# A minibinder at the strand edge of a heptose phosphatase

The target is bacterial D,D-heptose 1,7-bisphosphate phosphatase, an enzyme that removes a phosphate from a seven-carbon sugar. The site is the edge of a β-sheet, flanked by helices and loops. A 75-residue minibinder lays its fourth strand along this edge and rests its first helix beside it. No measurements support the structures and outcomes described here; all are computed predictions.

Target sequence: MKRKAIFLDRDGTINPDPGYISNSDDFNLFDGVAESLAAIKKAGYLLILISNQSGIARKLITPEALDKIHEKLQKLLKPYDAEFDAIYFCPHHPDFPYEGITDCNCRKPKPGMILQAIKDWGIDPSLSYMAGDRDSDIKAGIKSSVEPVLISKSPSEKYPETRHFQNMQDFVKWLLSGTL

Starting binder sequence: MYVEVFREPDVIIYQMPSGMLLVVLKESGARISFYPDRKDGVEALFAVVNENAPERVQRRFREFARRRGLYEILQ

Structure prediction before any mutation:
Amino acid sequence: MKRKAIFLDRDGTINPDPGYISNSDDFNLFDGVAESLAAIKKAGYLLILISNQSGIARKLITPEALDKIHEKLQKLLKPYDAEFDAIYFCPHHPDFPYEGITDCNCRKPKPGMILQAIKDWGIDPSLSYMAGDRDSDIKAGIKSSVEPVLISKSPSEKYPETRHFQNMQDFVKWLLSGTL
Amino acid sequence: MYVEVFREPDVIIYQMPSGMLLVVLKESGARISFYPDRKDGVEALFAVVNENAPERVQRRFREFARRRGLYEILQ
Repeated sequence: MKRKAIFLDRDGTINPDPGYISNSDDFNLFDGVAESLAAIKKAGYLLILISNQSGIARKLITPEALDKIHEKLQKLLKPYDAEFDAIYFCPHHPDFPYEGITDCNCRKPKPGMILQAIKDWGIDPSLSYMAGDRDSDIKAGIKSSVEPVLISKSPSEKYPETRHFQNMQDFVKWLLSGTL
Repeated sequence: MYVEVFREPDVIIYQMPSGMLLVVLKESGARISFYPDRKDGVEALFAVVNENAPERVQRRFREFARRRGLYEILQ
């Protein structure tokens, strides 16, 4: 009945973040990520992308270019049977109106995209995790009652109690160990 | 490349080349894509529309869903 999910940030978490990727040719996964995502899906988790894409509101990337990047993401994952089940993104930025909106409910650290996915997929937040590389990901997880996981070189200074791993592979090893 | 397959003031749906549907929620601004050929994806699509659209739009969506064969996927 209730499903478990891994909610994932995109840039800086599954792929390098050079700032505002606008061309799918520049989009590539970190080594080992596709295998990690495959293991997550084999363990019965829904795989859901939750990303801020304010480059759209800032006119640094078109919606069509973002669609091509998402297509390349799924193409890179398909050989591993590791495709995202859904992709949620927010095109808004508080300083740049987009379709008349500057104050949305979806831009992280607001929990709107995670809360929407929980409703859409019948997800149990207590069985789920929000993994990302920034404090805004941690806060979005907390606000949605989903445990945040920080994937970064260093622990968070603002949220020092957050479960922390240096890469996706270490997170997945912990997640699937059944031992602690 | 993507094709508009459903349009109402509240919700727009596009077919993407990848086989995913892109759902645009007009009020919140959120954009959601998923595969429509799986039962859980179709259930999510109904949940999105039911949560974000008035009854008139939900009725139009059900007509669209019938024409697209989505009820057969829900079986």

Each design makes one or more swaps in the current lead, initially the starting binder, and is compared with it.

## The paired strand and the helix beside it

With V48R, predicted affinity falls steeply. Val48, in the binder's first helix, lies against target Asp120. An arginine might seem a natural partner for that acid, but the variant cannot be placed reliably on the target, so no new contacts explain the loss. The long side chain may fit poorly where valine sits.

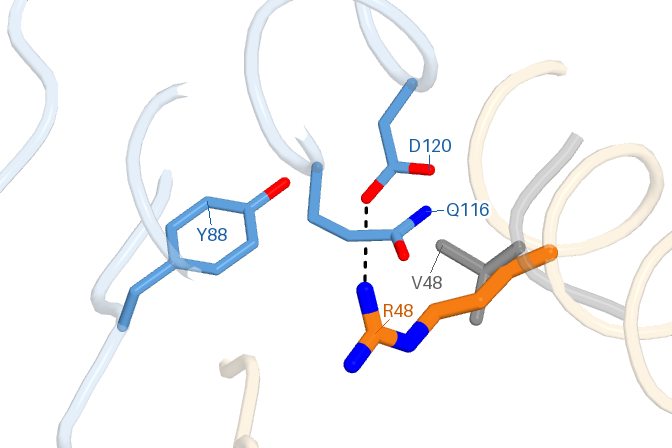
V48R, with the old side chain in gray, the new one in orange, and target Tyr88, Gln116 and Asp120 in blue. Dashes in these pictures mark polar contacts in a single prediction; only those that persist from model to model count as bonds in the text.

A30L is far superior by the score and becomes the current lead. On the binder's fourth strand, Ala30 reaches only target Cys106, whereas leucine also meets Met113 and Gln116. The larger nonpolar group probably fills space that a methyl leaves empty.

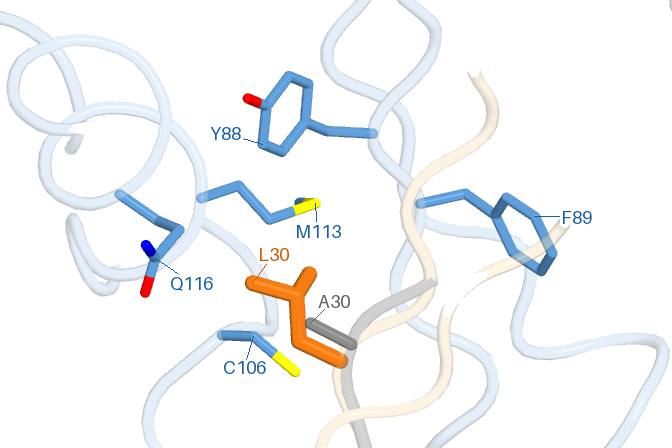
A30L among target Cys106, Met113 and Gln116.

The neighboring swap R31I makes the binder much less likely to bind, by the model. Binder Arg31 forms a backbone hydrogen bond with target Phe89, rests against Phe89 and Pro91, and makes a salt bridge to Glu99. The isoleucine variant has no dependable bound structure. Isoleucine generally suits strands, so the missing reach and charge are the likelier problem.

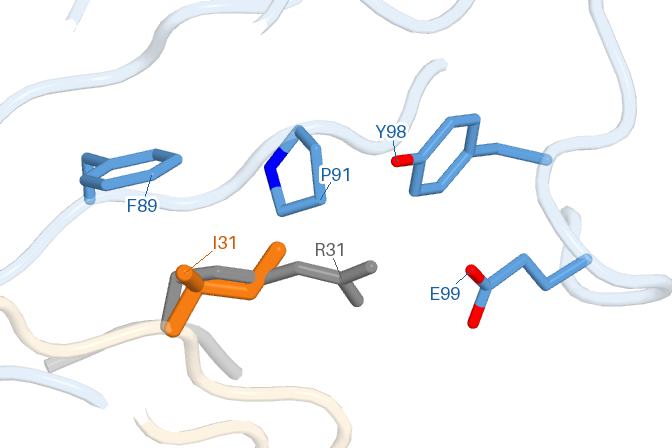
R31I beside target Phe89, Pro91, Tyr98 and Glu99.

D40F, in the first helix, is inferior by the score. Binder Asp40 pairs its charge with target Arg3 and touches Trp121. Phenylalanine contacts both but cannot form the salt bridge. Binder Glu43 takes up a bridge to target Arg3, which may cushion the loss.

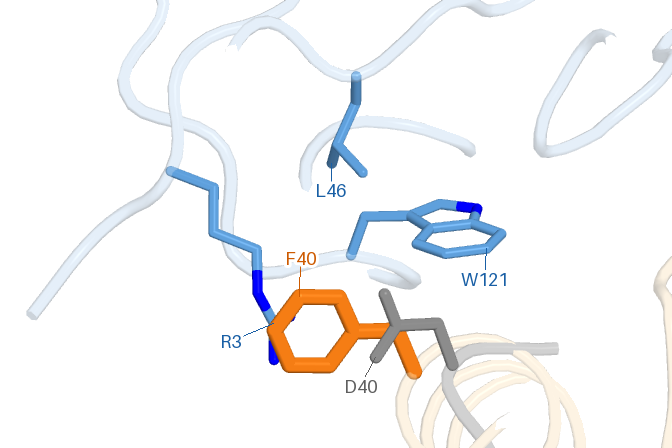
D40F near target Arg3, Leu46 and Trp121.

For L22F+R38M, predicted affinity falls sharply. In the current lead, Leu22 on the third strand touches target Phe89, and the binder's loop residue Arg38 forms a salt bridge with target Glu83. No trustworthy complex emerges for the variant. Crowding by the new ring and loss of the charge are both plausible causes, and this design cannot separate them.

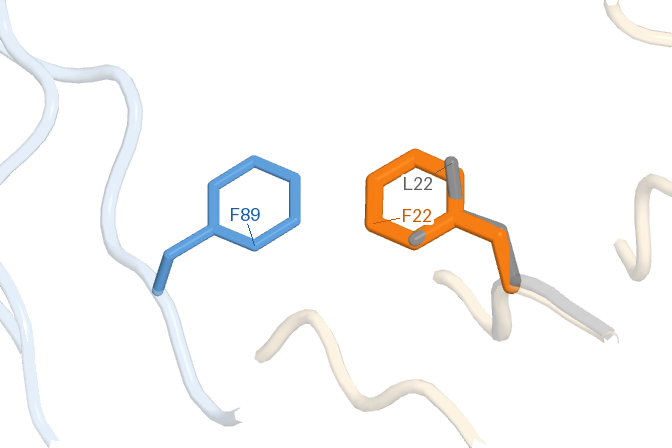
L22F beside target Phe89, with the variant superimposed on the current lead's pose.

R31L is far inferior by the score. The model finds no convincing arrangement to replace the one in which binder Arg31 meets target Phe89, Pro91 and Glu99. Leucine and isoleucine branch differently yet fare alike, suggesting that nonpolar bulk cannot substitute for a long chain with a positive tip.

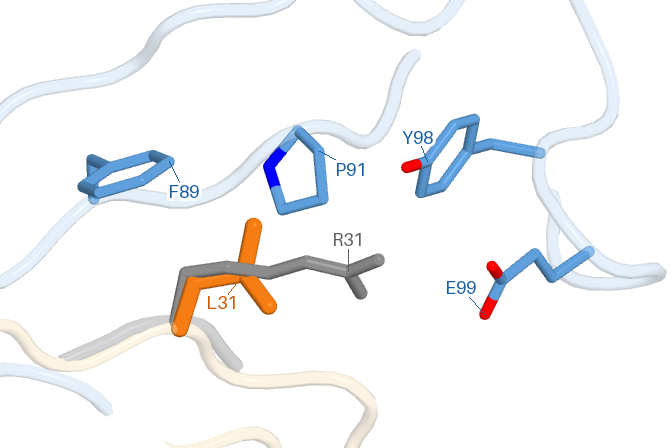
R31L with target Phe89, Pro91, Tyr98 and Glu99.

The design carrying L30F+F34G is much less likely to bind, by the model. Both swaps lie on the fourth strand, where Leu30 contacts target Cys106, Met113 and Gln116, and binder Phe34 contacts target Ala86 and Trp121. The variant's placement is uncertain. A rigid ring may be too large at position 30, while glycine removes a nonpolar side chain and tends to destabilize strands; either could be responsible.

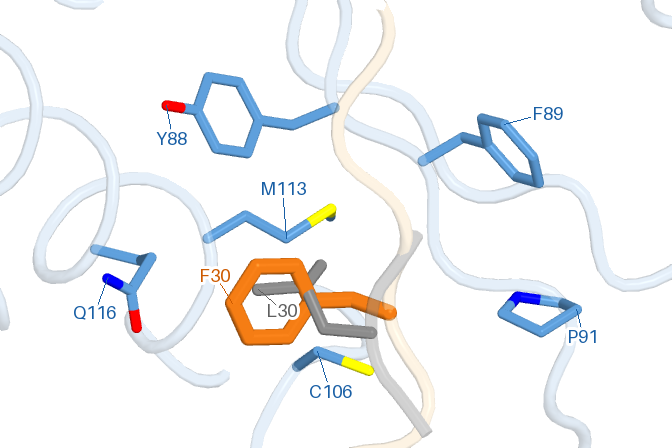
L30F among target Phe89, Cys106, Met113 and Gln116.

## The helix face and the flanking loops

A44T brings a large fall in predicted affinity. Ala44, in the binder's first helix, sits against target Asp120 and Trp121. Threonine keeps both contacts and adds a hydrogen bond to Trp121, so the contacts alone do not explain the result. A branched, polar group may be costly in a space suited to a methyl.

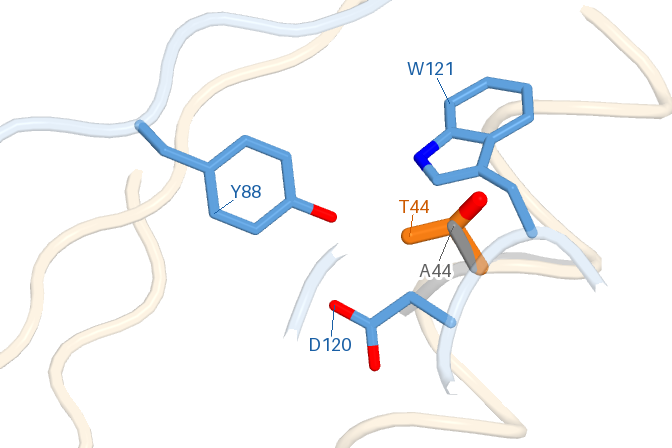
A44T facing target Tyr88, Asp120 and Trp121.

With Y2T+Y35R, predicted affinity rises greatly, and both loop swaps join A30L in the current lead. Binder Tyr2 lies against target Pro63 and Glu64, while threonine instead hydrogen-bonds to Asp67. Binder Tyr35 touches target Gln74 and hydrogen-bonds to Glu83; arginine makes a salt bridge to that glutamate, despite approaching the target's positive Lys41.

Other contacts shift too. Binder Met16 now touches target Glu71, and binder Ser18 hydrogen-bonds to it, while binder Phe34 leaves target Ala86 and binder Arg38 gives up target Glu83. Better pairing with the target's acids may underlie the gain, but neither swap can be credited alone.

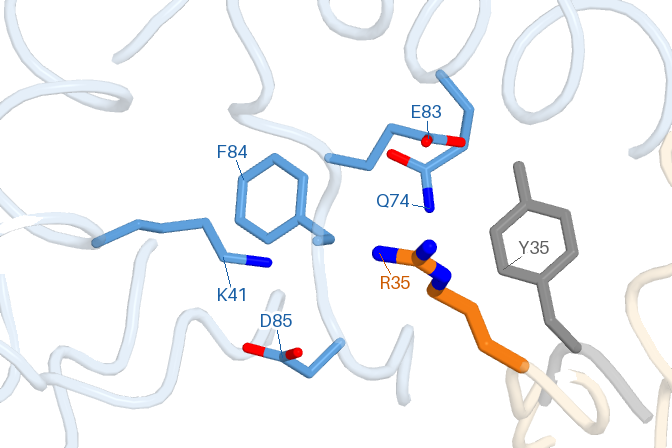
Y35R near target Lys41, Gln74, Glu83 and Asp85.

A44I proves far inferior to this lead by the score. Like alanine, isoleucine touches target Asp120 and Trp121, but binder Phe34 loses its own contact with that tryptophan. Since both polar threonine and nonpolar isoleucine fare badly, size or branching is probably the obstacle.

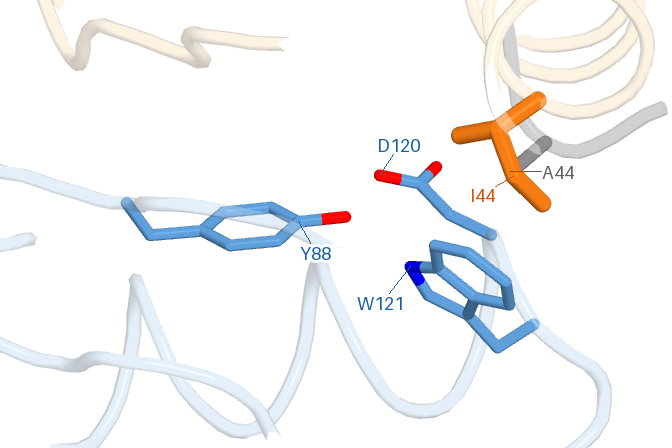
A44I facing target Tyr88, Asp120 and Trp121.

A44S+E51R leaves the binder much less likely to bind, by the model. Serine at position 44 retains target Trp121 but loses Asp120. Farther along the helix, binder Glu51 forms a salt bridge with target Lys119; arginine instead lies along that lysine, hydrogen-bonds to its backbone and bridges to Asp120. Binder Met16 and Ser18 also lose interactions with target Glu71. The added hydroxyl, the charge reversal or both may disturb the fit.

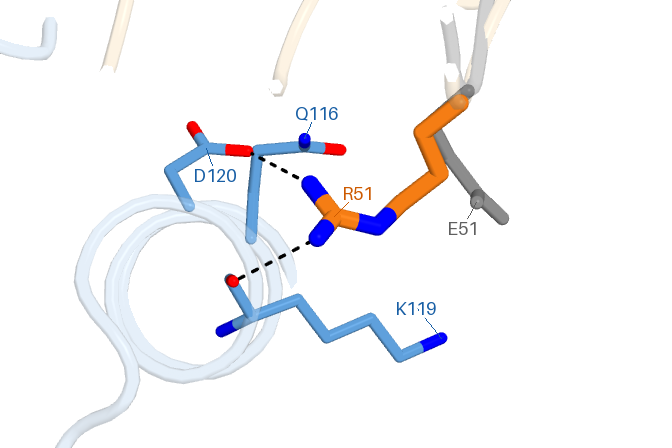
E51R beside target Gln116, Lys119 and Asp120.

Predicted affinity also falls heavily with D40R+V48R. Binder position 40 loses its salt bridge to target Arg3, and the new arginine rests against target Leu46 and Trp121. At position 48, a simple contact with target Asp120 becomes a salt bridge. Across the interface, binder Thr2 and Ser18 change hydrogen-bond partners, hinting that the whole binder shifts. V48R is already unfavorable alone in the starting design, so the share due to D40R is unclear.

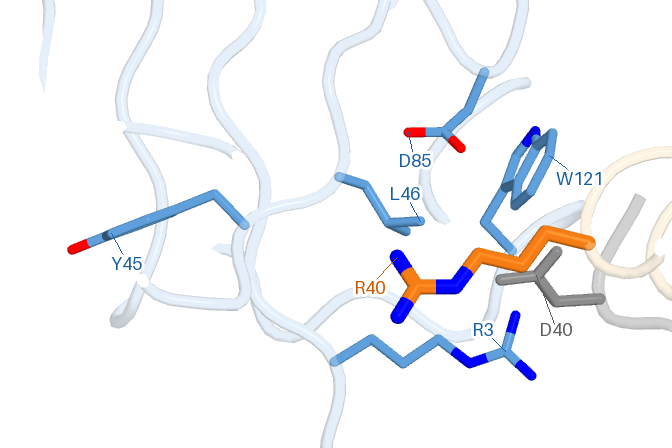
D40R near target Arg3, Leu46, Asp85 and Trp121.

## Side chains across the binder's sheet

S33I is superior by the score and is carried into the current lead. Ser33, on the binder's fourth strand, makes a backbone hydrogen bond with target Ile87. Isoleucine preserves it and adds contacts with target His70, Ile87 and Phe89. This β-branched residue probably helps by covering nonpolar surface while favoring the strand conformation.

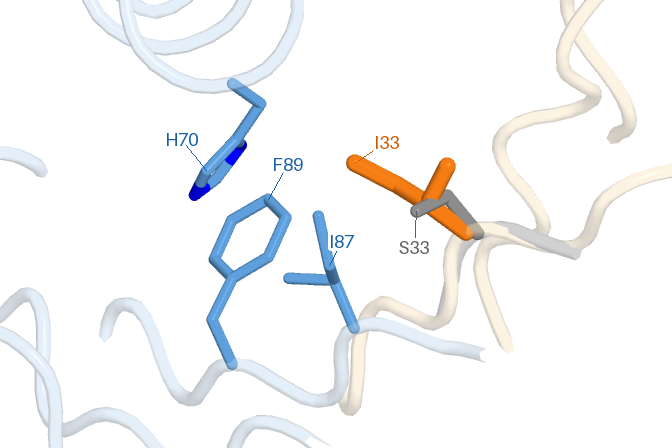
S33I among target His70, Ile87 and Phe89.

M16L, on the second strand, leaves predicted affinity essentially unchanged, and the current lead keeps methionine. Both side chains lie against target Asp67 and Glu71, so either seems adequate. A new hydrogen bond from binder Glu51 to target Gln116 brings no evident advantage.

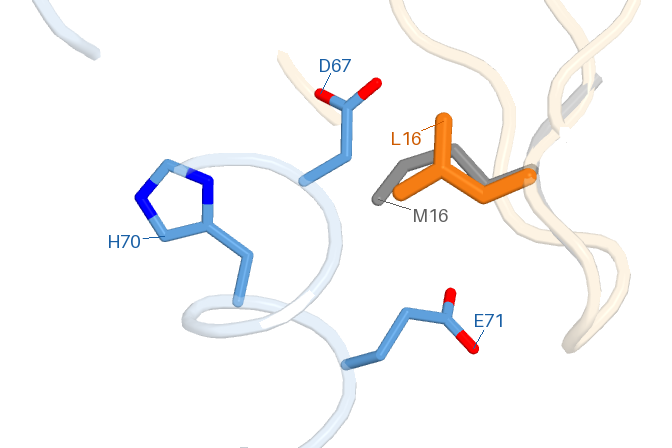
M16L beside target Asp67, His70 and Glu71.

By the model, I32L+F34Y is far less likely to bind. Leucine at binder position 32 keeps isoleucine's contact with target Tyr88. Tyrosine at position 34 still touches target Trp121 and adds hydrogen bonds to Tyr88 and Asp120, while binder Arg35 loses contact with target Asp85. These contacts do not readily explain so large a loss. Burying a hydroxyl may cost more than its bonds repay, or leucine may fit the strand less well.

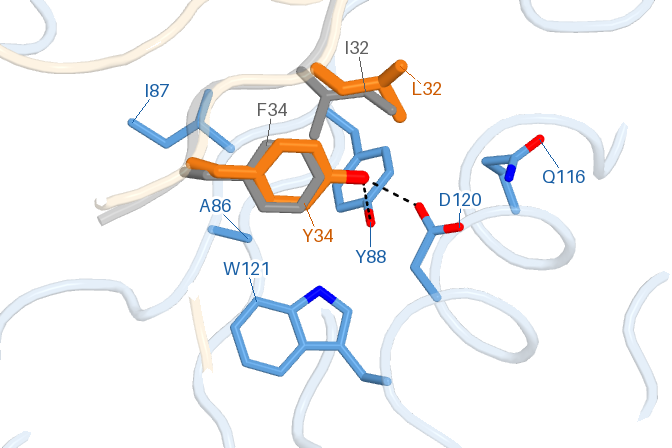
I32L+F34Y with target Tyr88, Asp120 and Trp121.

## The interface as a whole

The best design overall carries Y2T+A30L+S33I+Y35R. It is far superior to the start by the score, and its interface is predicted with confidence.

Final binder sequence: MTVEVFREPDVIIYQMPSGMLLVVLKESGLRIIFRPDRKDGVEALFAVVNENAPERVQRRFREFARRRGLYEILQ

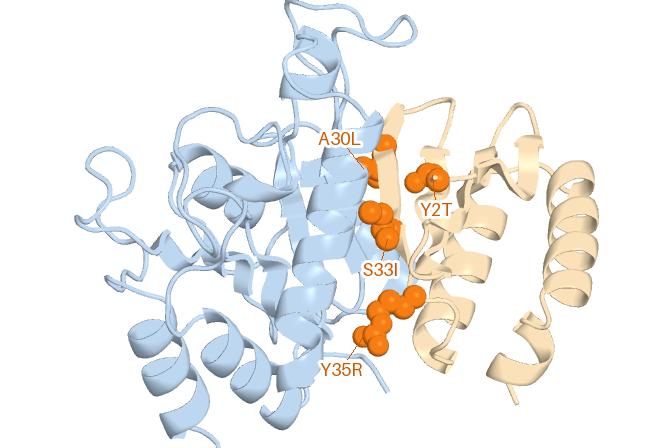
The final complex, with the target in pale blue, the binder in pale orange and the side chains that differ from the start as orange spheres.

The predictions favor a binder strand whose positions 31 and 33 pair, backbone to backbone, with target Phe89 and Ile87. Along it they prefer leucine at 30 to reach target Met113 and Gln116, arginine at 31 to meet target Glu99, and isoleucine at 33 for nonpolar contact. Binder Leu22, Ile32 and Phe34 cover the target's aromatic residues, although they are varied only in paired swaps.

On the helix, the model prefers compact residues, alanine at 44 and valine at 48, and aspartate at 40 opposite target Arg3. The best design also retains Glu51 opposite target Lys119. In the binder's loops, Thr2 and Arg35 are favored as a pair, facing target Asp67 and Glu83, while strand position 16 accepts methionine or leucine.

The predictions argue against enlarging position 44, placing arginine at 48, or trading the charges at 31 and 40 for nonpolar groups. Extra hydrogen bonds or salt bridges around target Asp120 and Trp121 are no assurance of higher predicted affinity; a close fit appears to matter more there.